# Side-chain swaps in an antibody Fv against Rof

The target is the transcriptional antiterminator Rof from Pseudomonadota: MRDYVPLYIPIACVEHERLEFAVLRRQKLSLSLRDESGNVRTLNALPTDVATRDQAEWLTYREDSGEVGVVRLDRIQSAKPA

The starting Fv, numbered sequentially along each chain: VH: QVQLQESGPGLVAPSQSLSITCTVSGFLLDDDTFNWVRQPPGKGLEWLGMIFPEGKTSYNSALKSRLSISKDNSKSQVFLKMNSLHTDDTARYYCARDDGIGLGYWGQGTTVTVSS VL: DIVLTQSPASLSASVGETVTITCRASGNVAFYLAWYQQKQGKSPQLLVYYADNLADGVPSRFSGSGSGTQYSLKINSLQPDDFGSYYCQHRGLVSTFGGGTKLEIK

Structure prediction before any mutation:
Amino acid sequence: MRDYVPLYIPIACVEHERLEFAVLRRQKLSLSLRDESGNVRTLNALPTDVATRDQAEWLTYREDSGEVGVVRLDRIQSAKPA
Amino acid sequence: QVQLQESGPGLVAPSQSLSITCTVSGFLLDDDTFNWVRQPPGKGLEWLGMIFPEGKTSYNSALKSRLSISKDNSKSQVFLKMNSLHTDDTARYYCARDDGIGLGYWGQGTTVTVSS
Amino acid sequence: DIVLTQSPASLSASVGETVTITCRASGNVAFYLAWYQQKQGKSPQLLVYYADNLADGVPSRFSGSGSGTQYSLKINSLQPDDFGSYYCQHRGLVSTFGGGTKLEIK
Repeated sequence: MRDYVPLYIPIACVEHERLEFAVLRRQKLSLSLRDESGNVRTLNALPTDVATRDQAEWLTYREDSGEVGVVRLDRIQSAKPA
Repeated sequence: QVQLQESGPGLVAPSQSLSITCTVSGFLLDDDTFNWVRQPPGKGLEWLGMIFPEGKTSYNSALKSRLSISKDNSKSQVFLKMNSLHTDDTARYYCARDDGIGLGYWGQGTTVTVSS
Repeated sequence: DIVLTQSPASLSASVGETVTITCRASGNVAFYLAWYQQKQGKSPQLLVYYADNLADGVPSRFSGSGSGTQYSLKINSLQPDDFGSYYCQHRGLVSTFGGGTKLEIK
């Protein structure tokens, strides 16, 4: 029996394009992010990159504190202009 | 105070090229996205393209083969070039700054007439 | 590219009336829709961003709404200063404008 690992299910193409657009225009976002427990937190951050790796798609972002975060795109509940 | 001012040739013959300069003050050009929009007389707005802070560009698909957008951050200028002009390219040409939410700052526009 | 169809293309209304202008997109624009006002002889001005947020300085009698492919701009208690043309815009890697709506005051 082959080991089955839950895979990232890609988000809609229009949502992926919105994040790329924000990166390209250096747009700060208000991000609502869902953690592993299903809890949602909101933060303001500058998206800096969207990348595919490890069979998933990821957003890299920088908070005003200078802290860098990375989130899988399907864990972003909303991304609005900040 | 943010200001954008377009400067262009006024009258251009068909088949020639159009060059328009947008001079920007009040903002750092290298942190903003700038758009070009035109409006033929008595008609609606038509998006032409934009240039991102890092210098990448995107264009209206129907016009892409004739358009080139560039900028010079040291002069605070954004440039539009359009080749192979037709009389249908007669319009008022605007530059506009995307302030992260939309096109919040517009120049007054410059009229370009394409006529023999 | 997304095609935006505005309705109506023109309308006449009296001061004090409420009007609604619609914008239909050929595909889901996911709230990435803005509204602009252009008074005759002037540059466009941003009214609404992200479908339902008023730009700074825009009177509260303006409101935007919608989702998916269907969006509206509503102007309550129409004032003489409100006449002109209105455009919706989809903001994306390729941007598009609607065809415009000319609002004339009777």

All structures and binding effects described here come from computation, not measurement.

## Light-chain R91V

Light-chain R91, in CDR-L3, holds its positive charge close to R25 on a target helix. The model predicts that swapping it for valine enhances binding, and this mutant becomes the template.

V91 lies against target F21 and makes a backbone hydrogen bond with R18. Heavy-chain D98 gains a salt bridge to target R25, while heavy-chain P53 loses touch with that residue. Removing the arginine probably relieves repulsion and frees R25 to pair with an acid.

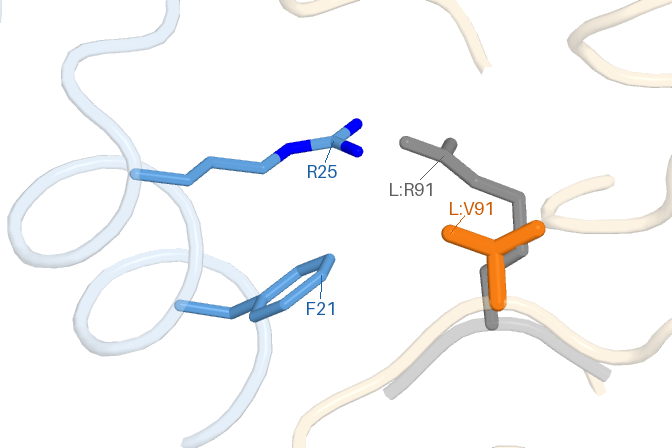
Light-chain R91V beside target F21 and R25, with the old side chain gray, the new one orange and target residues blue. Here and below, any dashes link polar atoms that lie close in one sampled model; some don't hold up in repeat predictions, and the text doesn't count them.

## Light-chain L93Q

Light-chain L93, also in CDR-L3, rests against E17 and F21 of the target helix. With glutamine here, predicted binding shows no real movement, and the template stands. Q93 keeps F21 and trades E17 for L24, apparently an even exchange.

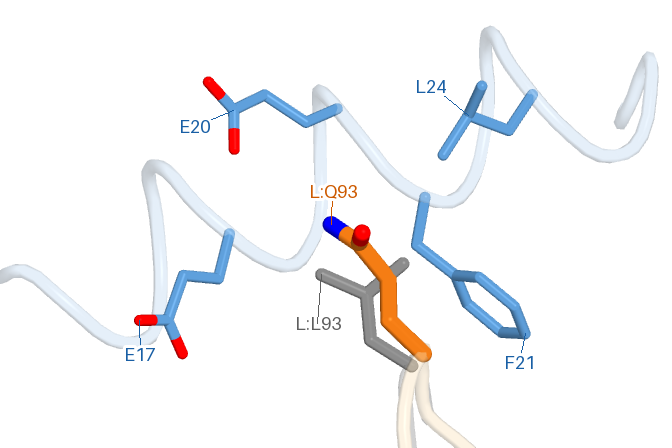
Light-chain L93Q with target E17, E20, F21 and L24.

## Light-chain G92E

Neighboring light-chain G92 only grazes target R18 and F21. With G92E in place, expected binding is about the same as the template's, so glycine stays. E92 forms a salt bridge with target R18, and light-chain N28 gains a backbone hydrogen bond there. The ion pair may only repay the cost of drawing its charges out of water.

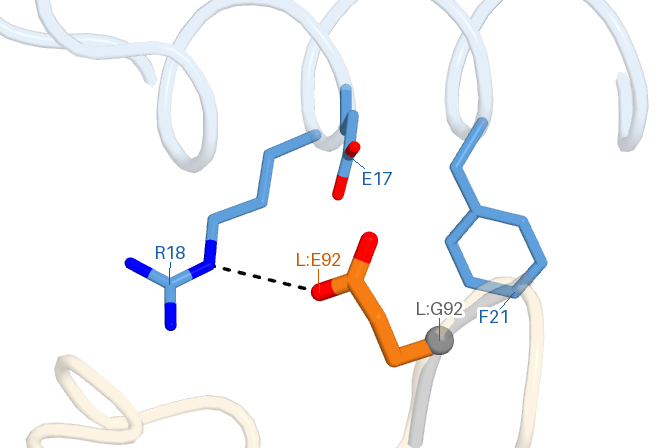
Light-chain G92E with target E17, R18 and F21.

## Heavy-chain E54G

Heavy-chain E54, in CDR-H2, forms a salt bridge with R26 in a target loop. Modeling a glycine here appears to leave binding unaffected, and the swap is not kept. G54 hardly reaches R26, which suggests that the bridge contributes little.

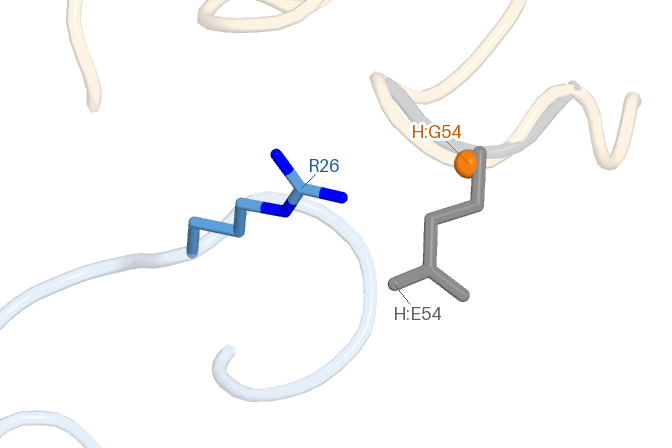
Heavy-chain E54G with target R26.

## Heavy-chain G100L

Heavy-chain G100, in CDR-H3, meets target R25 and Q27 through backbone hydrogen bonds. For G100L, predicted binding moves upward. The new template carries both light-chain R91V and heavy-chain G100L.

L100 nestles against the same target residues. Light-chain N28 gains a backbone hydrogen bond with target R18, and light-chain Y32 reaches P81. Arginine and glutamine have nonpolar stems beneath their polar tips, and leucine probably covers these as glycine cannot.

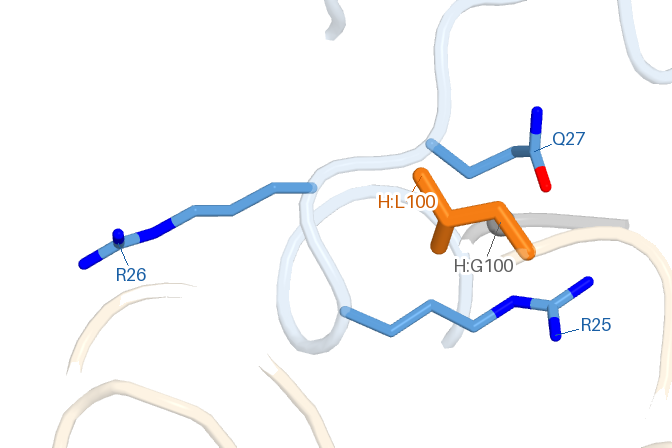
Heavy-chain G100L with target R25, R26 and Q27.

## Heavy-chain E54N

The template's heavy-chain E54 still pairs with target R26. With neutral asparagine in its place, computed binding is much the same, and the template is retained. N54 gives up the bridge and merely brushes target L24, another sign that this charge is dispensable.

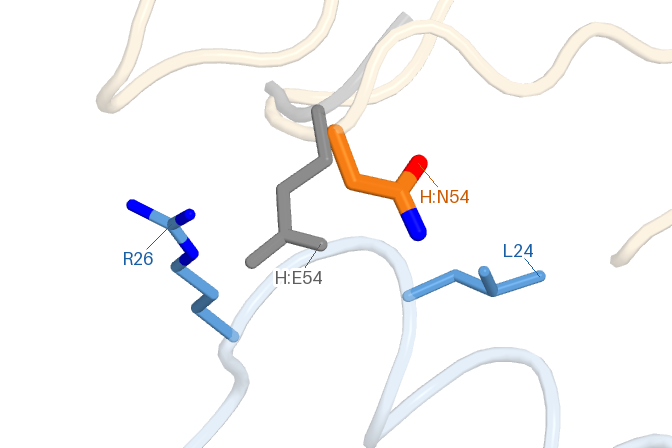
Heavy-chain E54N with target L24 and R26.

## Heavy-chain L100Y

Heavy-chain L100 lies against target R25 and Q27, where the helix gives way to a loop. Tyrosine is modeled here, and it appears to impair binding, so leucine stays.

Y100 leans on target R26 instead of R25 and makes a backbone hydrogen bond with Q27. Light-chain Y32 loses target P81. The long, rigid ring may be unable to settle where the smaller leucine fits.

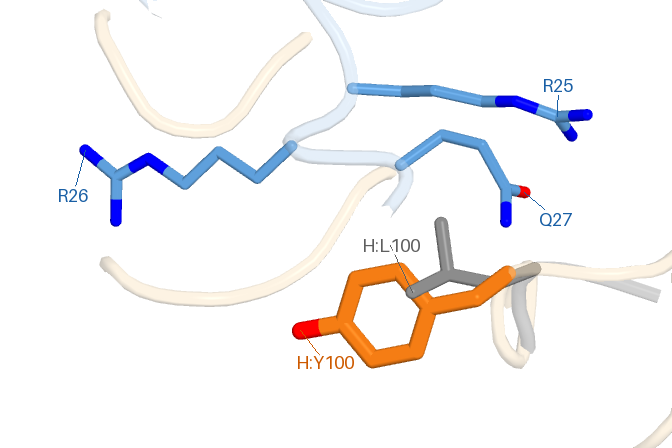
Heavy-chain L100Y with target R25, R26 and Q27.

## Heavy-chain E54K

This swap reverses the charge of heavy-chain E54, a salt-bridge partner of target R26. Predicted binding holds level, and the template is unchanged. K54 puts a positive charge near R26 without evident cost, perhaps because a flexible lysine can keep its tip in water.

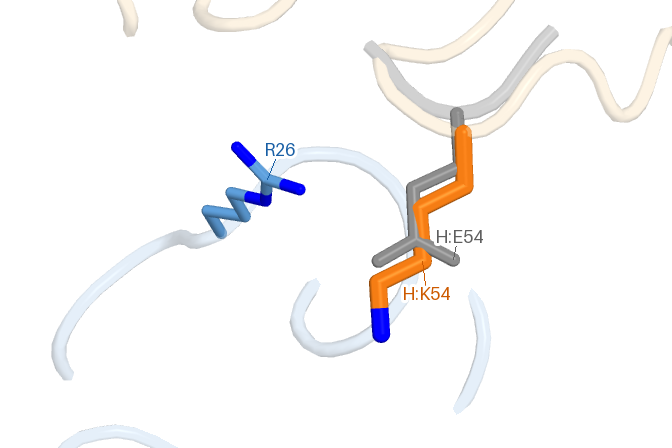
Heavy-chain E54K with target R26.

## Heavy-chain D30N

In the template, heavy-chain D30 of CDR-H1 has only slight contact with target R26. With D30N in place, expected binding is about equal to the template's, and aspartate remains. N30 makes a backbone hydrogen bond with R26, but this position seems too peripheral for it to matter.

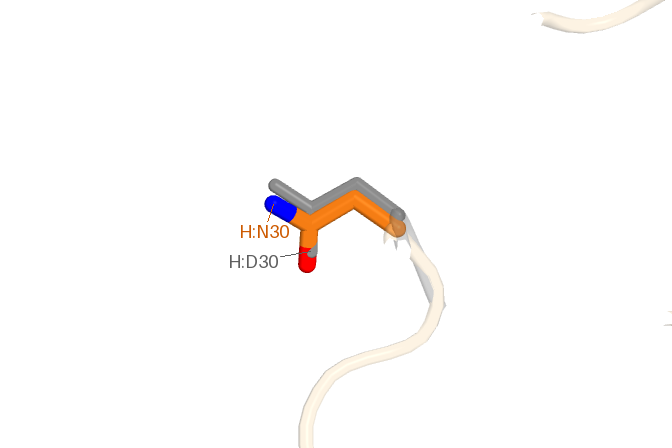
Heavy-chain D30N, with no target residue close enough to be drawn.

## Light-chain Y50F

Light-chain Y50, in CDR-L2, sits against P81 on a target strand. The modeled swap to phenylalanine appears to make no difference to binding and is set aside. F50 keeps the contact, so the ring probably supplies it without help from the hydroxyl.

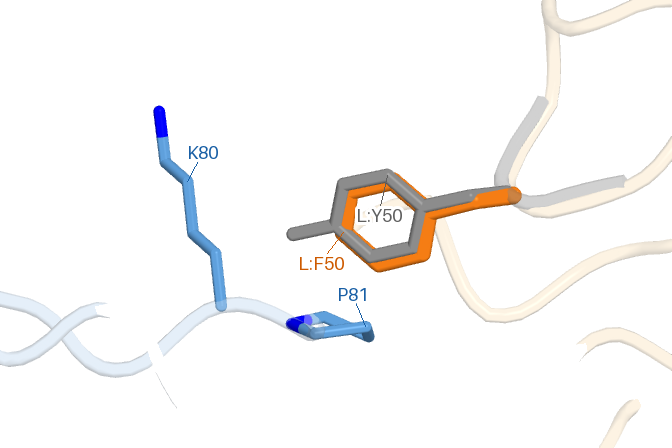
Light-chain Y50F with target K80 and P81.

## Heavy-chain T33I

Heavy-chain T33, in CDR-H1, just skims target R25. For T33I, predicted binding moves downward, and threonine is retained. I33 presses against R25, while heavy-chain L100 loses target Q27. The extra bulk may disturb the fit around R25, showing how a new contact can come at the expense of an existing one.

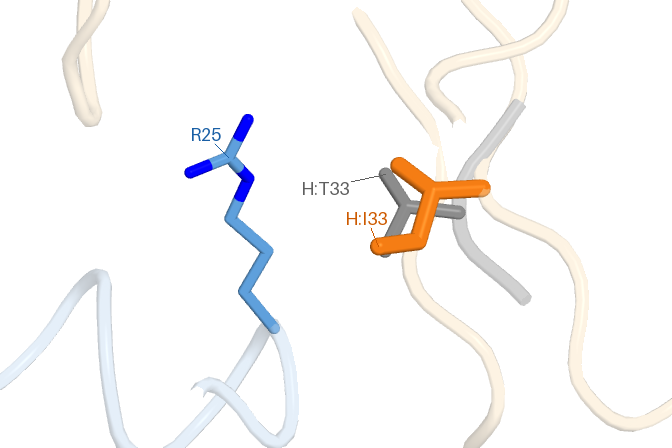
Heavy-chain T33I with target R25.

## Heavy-chain D30P

Heavy-chain D30, at the fringe of target R26, is swapped for proline, which restricts the backbone. Computed binding is about the same as for the template, which stands. P30 has no lasting contact with the target, supporting the view that little depends on this position.

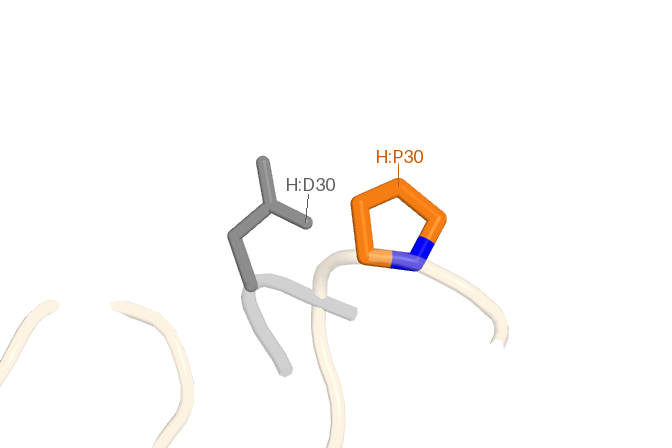
Heavy-chain D30P, with no target residue near enough to show.

## Light-chain L93F

Light-chain L93 contacts target E17 and F21. Phenylalanine is modeled in its place and appears to leave binding as it was, so leucine stays. F93 rests on target L24 instead. The helix seems to offer alternative nonpolar surfaces of similar value.

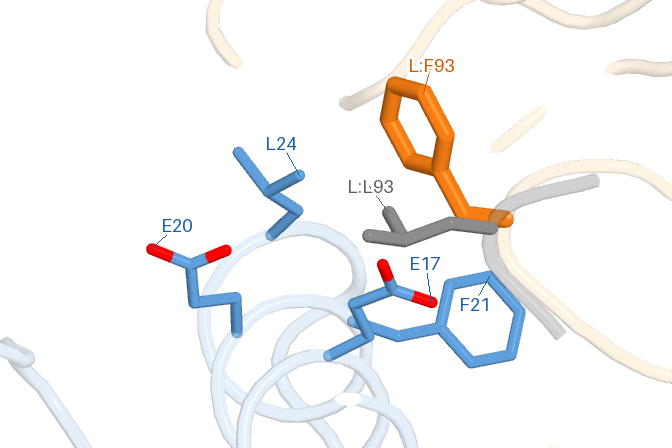
Light-chain L93F with target E17, E20, F21 and L24.

## Light-chain G92V

In the current template, light-chain G92 makes only glancing contact with target F21. With valine here, predicted binding falls, and the swap is dropped.

V92 scarcely reaches target E17 and F21, and light-chain Y32 loses P81. Size alone is an unlikely cause, since the earlier template tolerated glutamate. Valine branches next to the backbone and may strain the loop while offering little in return.

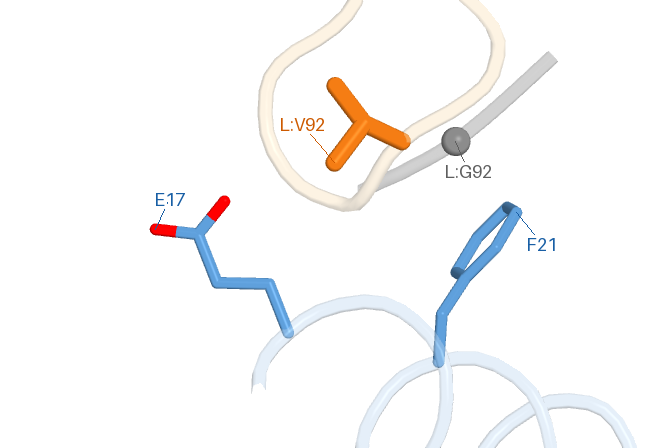
Light-chain G92V with target E17 and F21.

## Heavy-chain E54D

This swap shortens heavy-chain E54, which pairs with target R26, but preserves its charge. Expected binding is close to the template's, and glutamate remains. D54 only grazes target L24 and R26, while light-chain V29 gains a backbone hydrogen bond with R18. Once more, the salt bridge seems expendable.

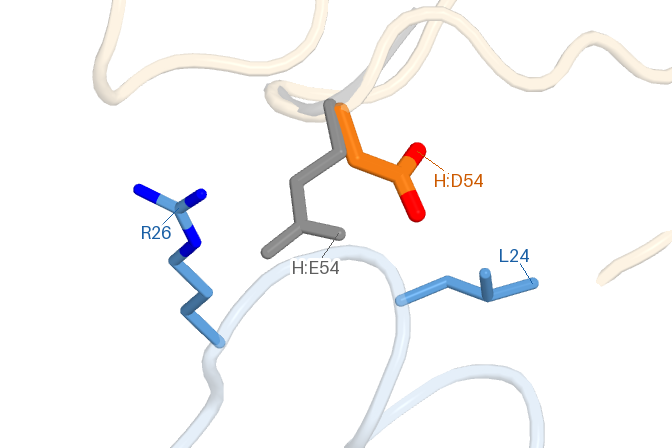
Heavy-chain E54D with target L24 and R26.

## Light-chain L93Y

Light-chain L93, lying against target E17 and F21, is swapped for tyrosine. The model predicts essentially unchanged binding, and the template is kept. Y93 holds on to E17 and exchanges F21 for L24. As with glutamine and phenylalanine, the contacts seem to shift without gaining value.

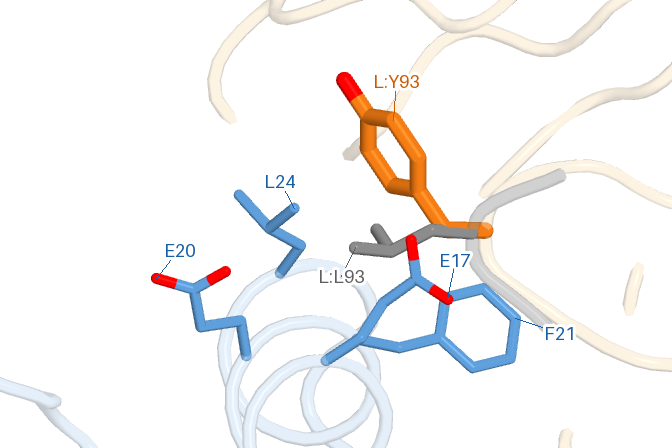
Light-chain L93Y with target E17, E20, F21 and L24.

## What Rof asks of a binder

The best design combines light-chain R91V with heavy-chain G100L. It is predicted to bind far better than the starting Fv, and its interface is modeled with confidence.

Its sequence is: VH: QVQLQESGPGLVAPSQSLSITCTVSGFLLDDDTFNWVRQPPGKGLEWLGMIFPEGKTSYNSALKSRLSISKDNSKSQVFLKMNSLHTDDTARYYCARDDLIGLGYWGQGTTVTVSS VL: DIVLTQSPASLSASVGETVTITCRASGNVAFYLAWYQQKQGKSPQLLVYYADNLADGVPSRFSGSGSGTQYSLKINSLQPDDFGSYYCQHVGLVSTFGGGTKLEIK

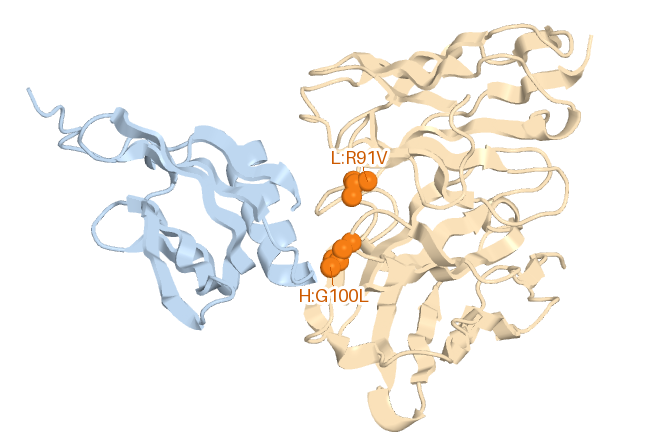
The final complex, with the target pale blue, the binder pale orange and the side chains that differ from the start shown as orange spheres.

The modeled interface centers on the target helix bearing F21, L24 and R25 and on the following loop. Heavy-chain M50 and F52 and light-chain V91 and L93 gather around F21. Heavy-chain D98 pairs with R25, and heavy-chain D31 with R26. Light-chain Y32 and Y50 meet target P81. Of these, heavy-chain D31, M50, F52 and D98 and light-chain Y32 are never swapped, so their importance is inferred from contacts alone.

The predictions favor a compact, nonpolar side chain such as valine at light-chain 91, leaving target R25 free for an acidic partner. They also favor a medium-sized aliphatic one such as leucine at heavy-chain 100, against target R25 and Q27. Heavy-chain 30 and 54 and light-chain 93 accept varied chemistry with no predicted gain, and either ring tested serves at light-chain 50.

The predictions argue against arginine at light-chain 91, tyrosine at heavy-chain 100, isoleucine at heavy-chain 33 and valine at light-chain 92. They favor relieving repulsion at target R25 and fitting closely around it over simply adding bulk or charge pairs.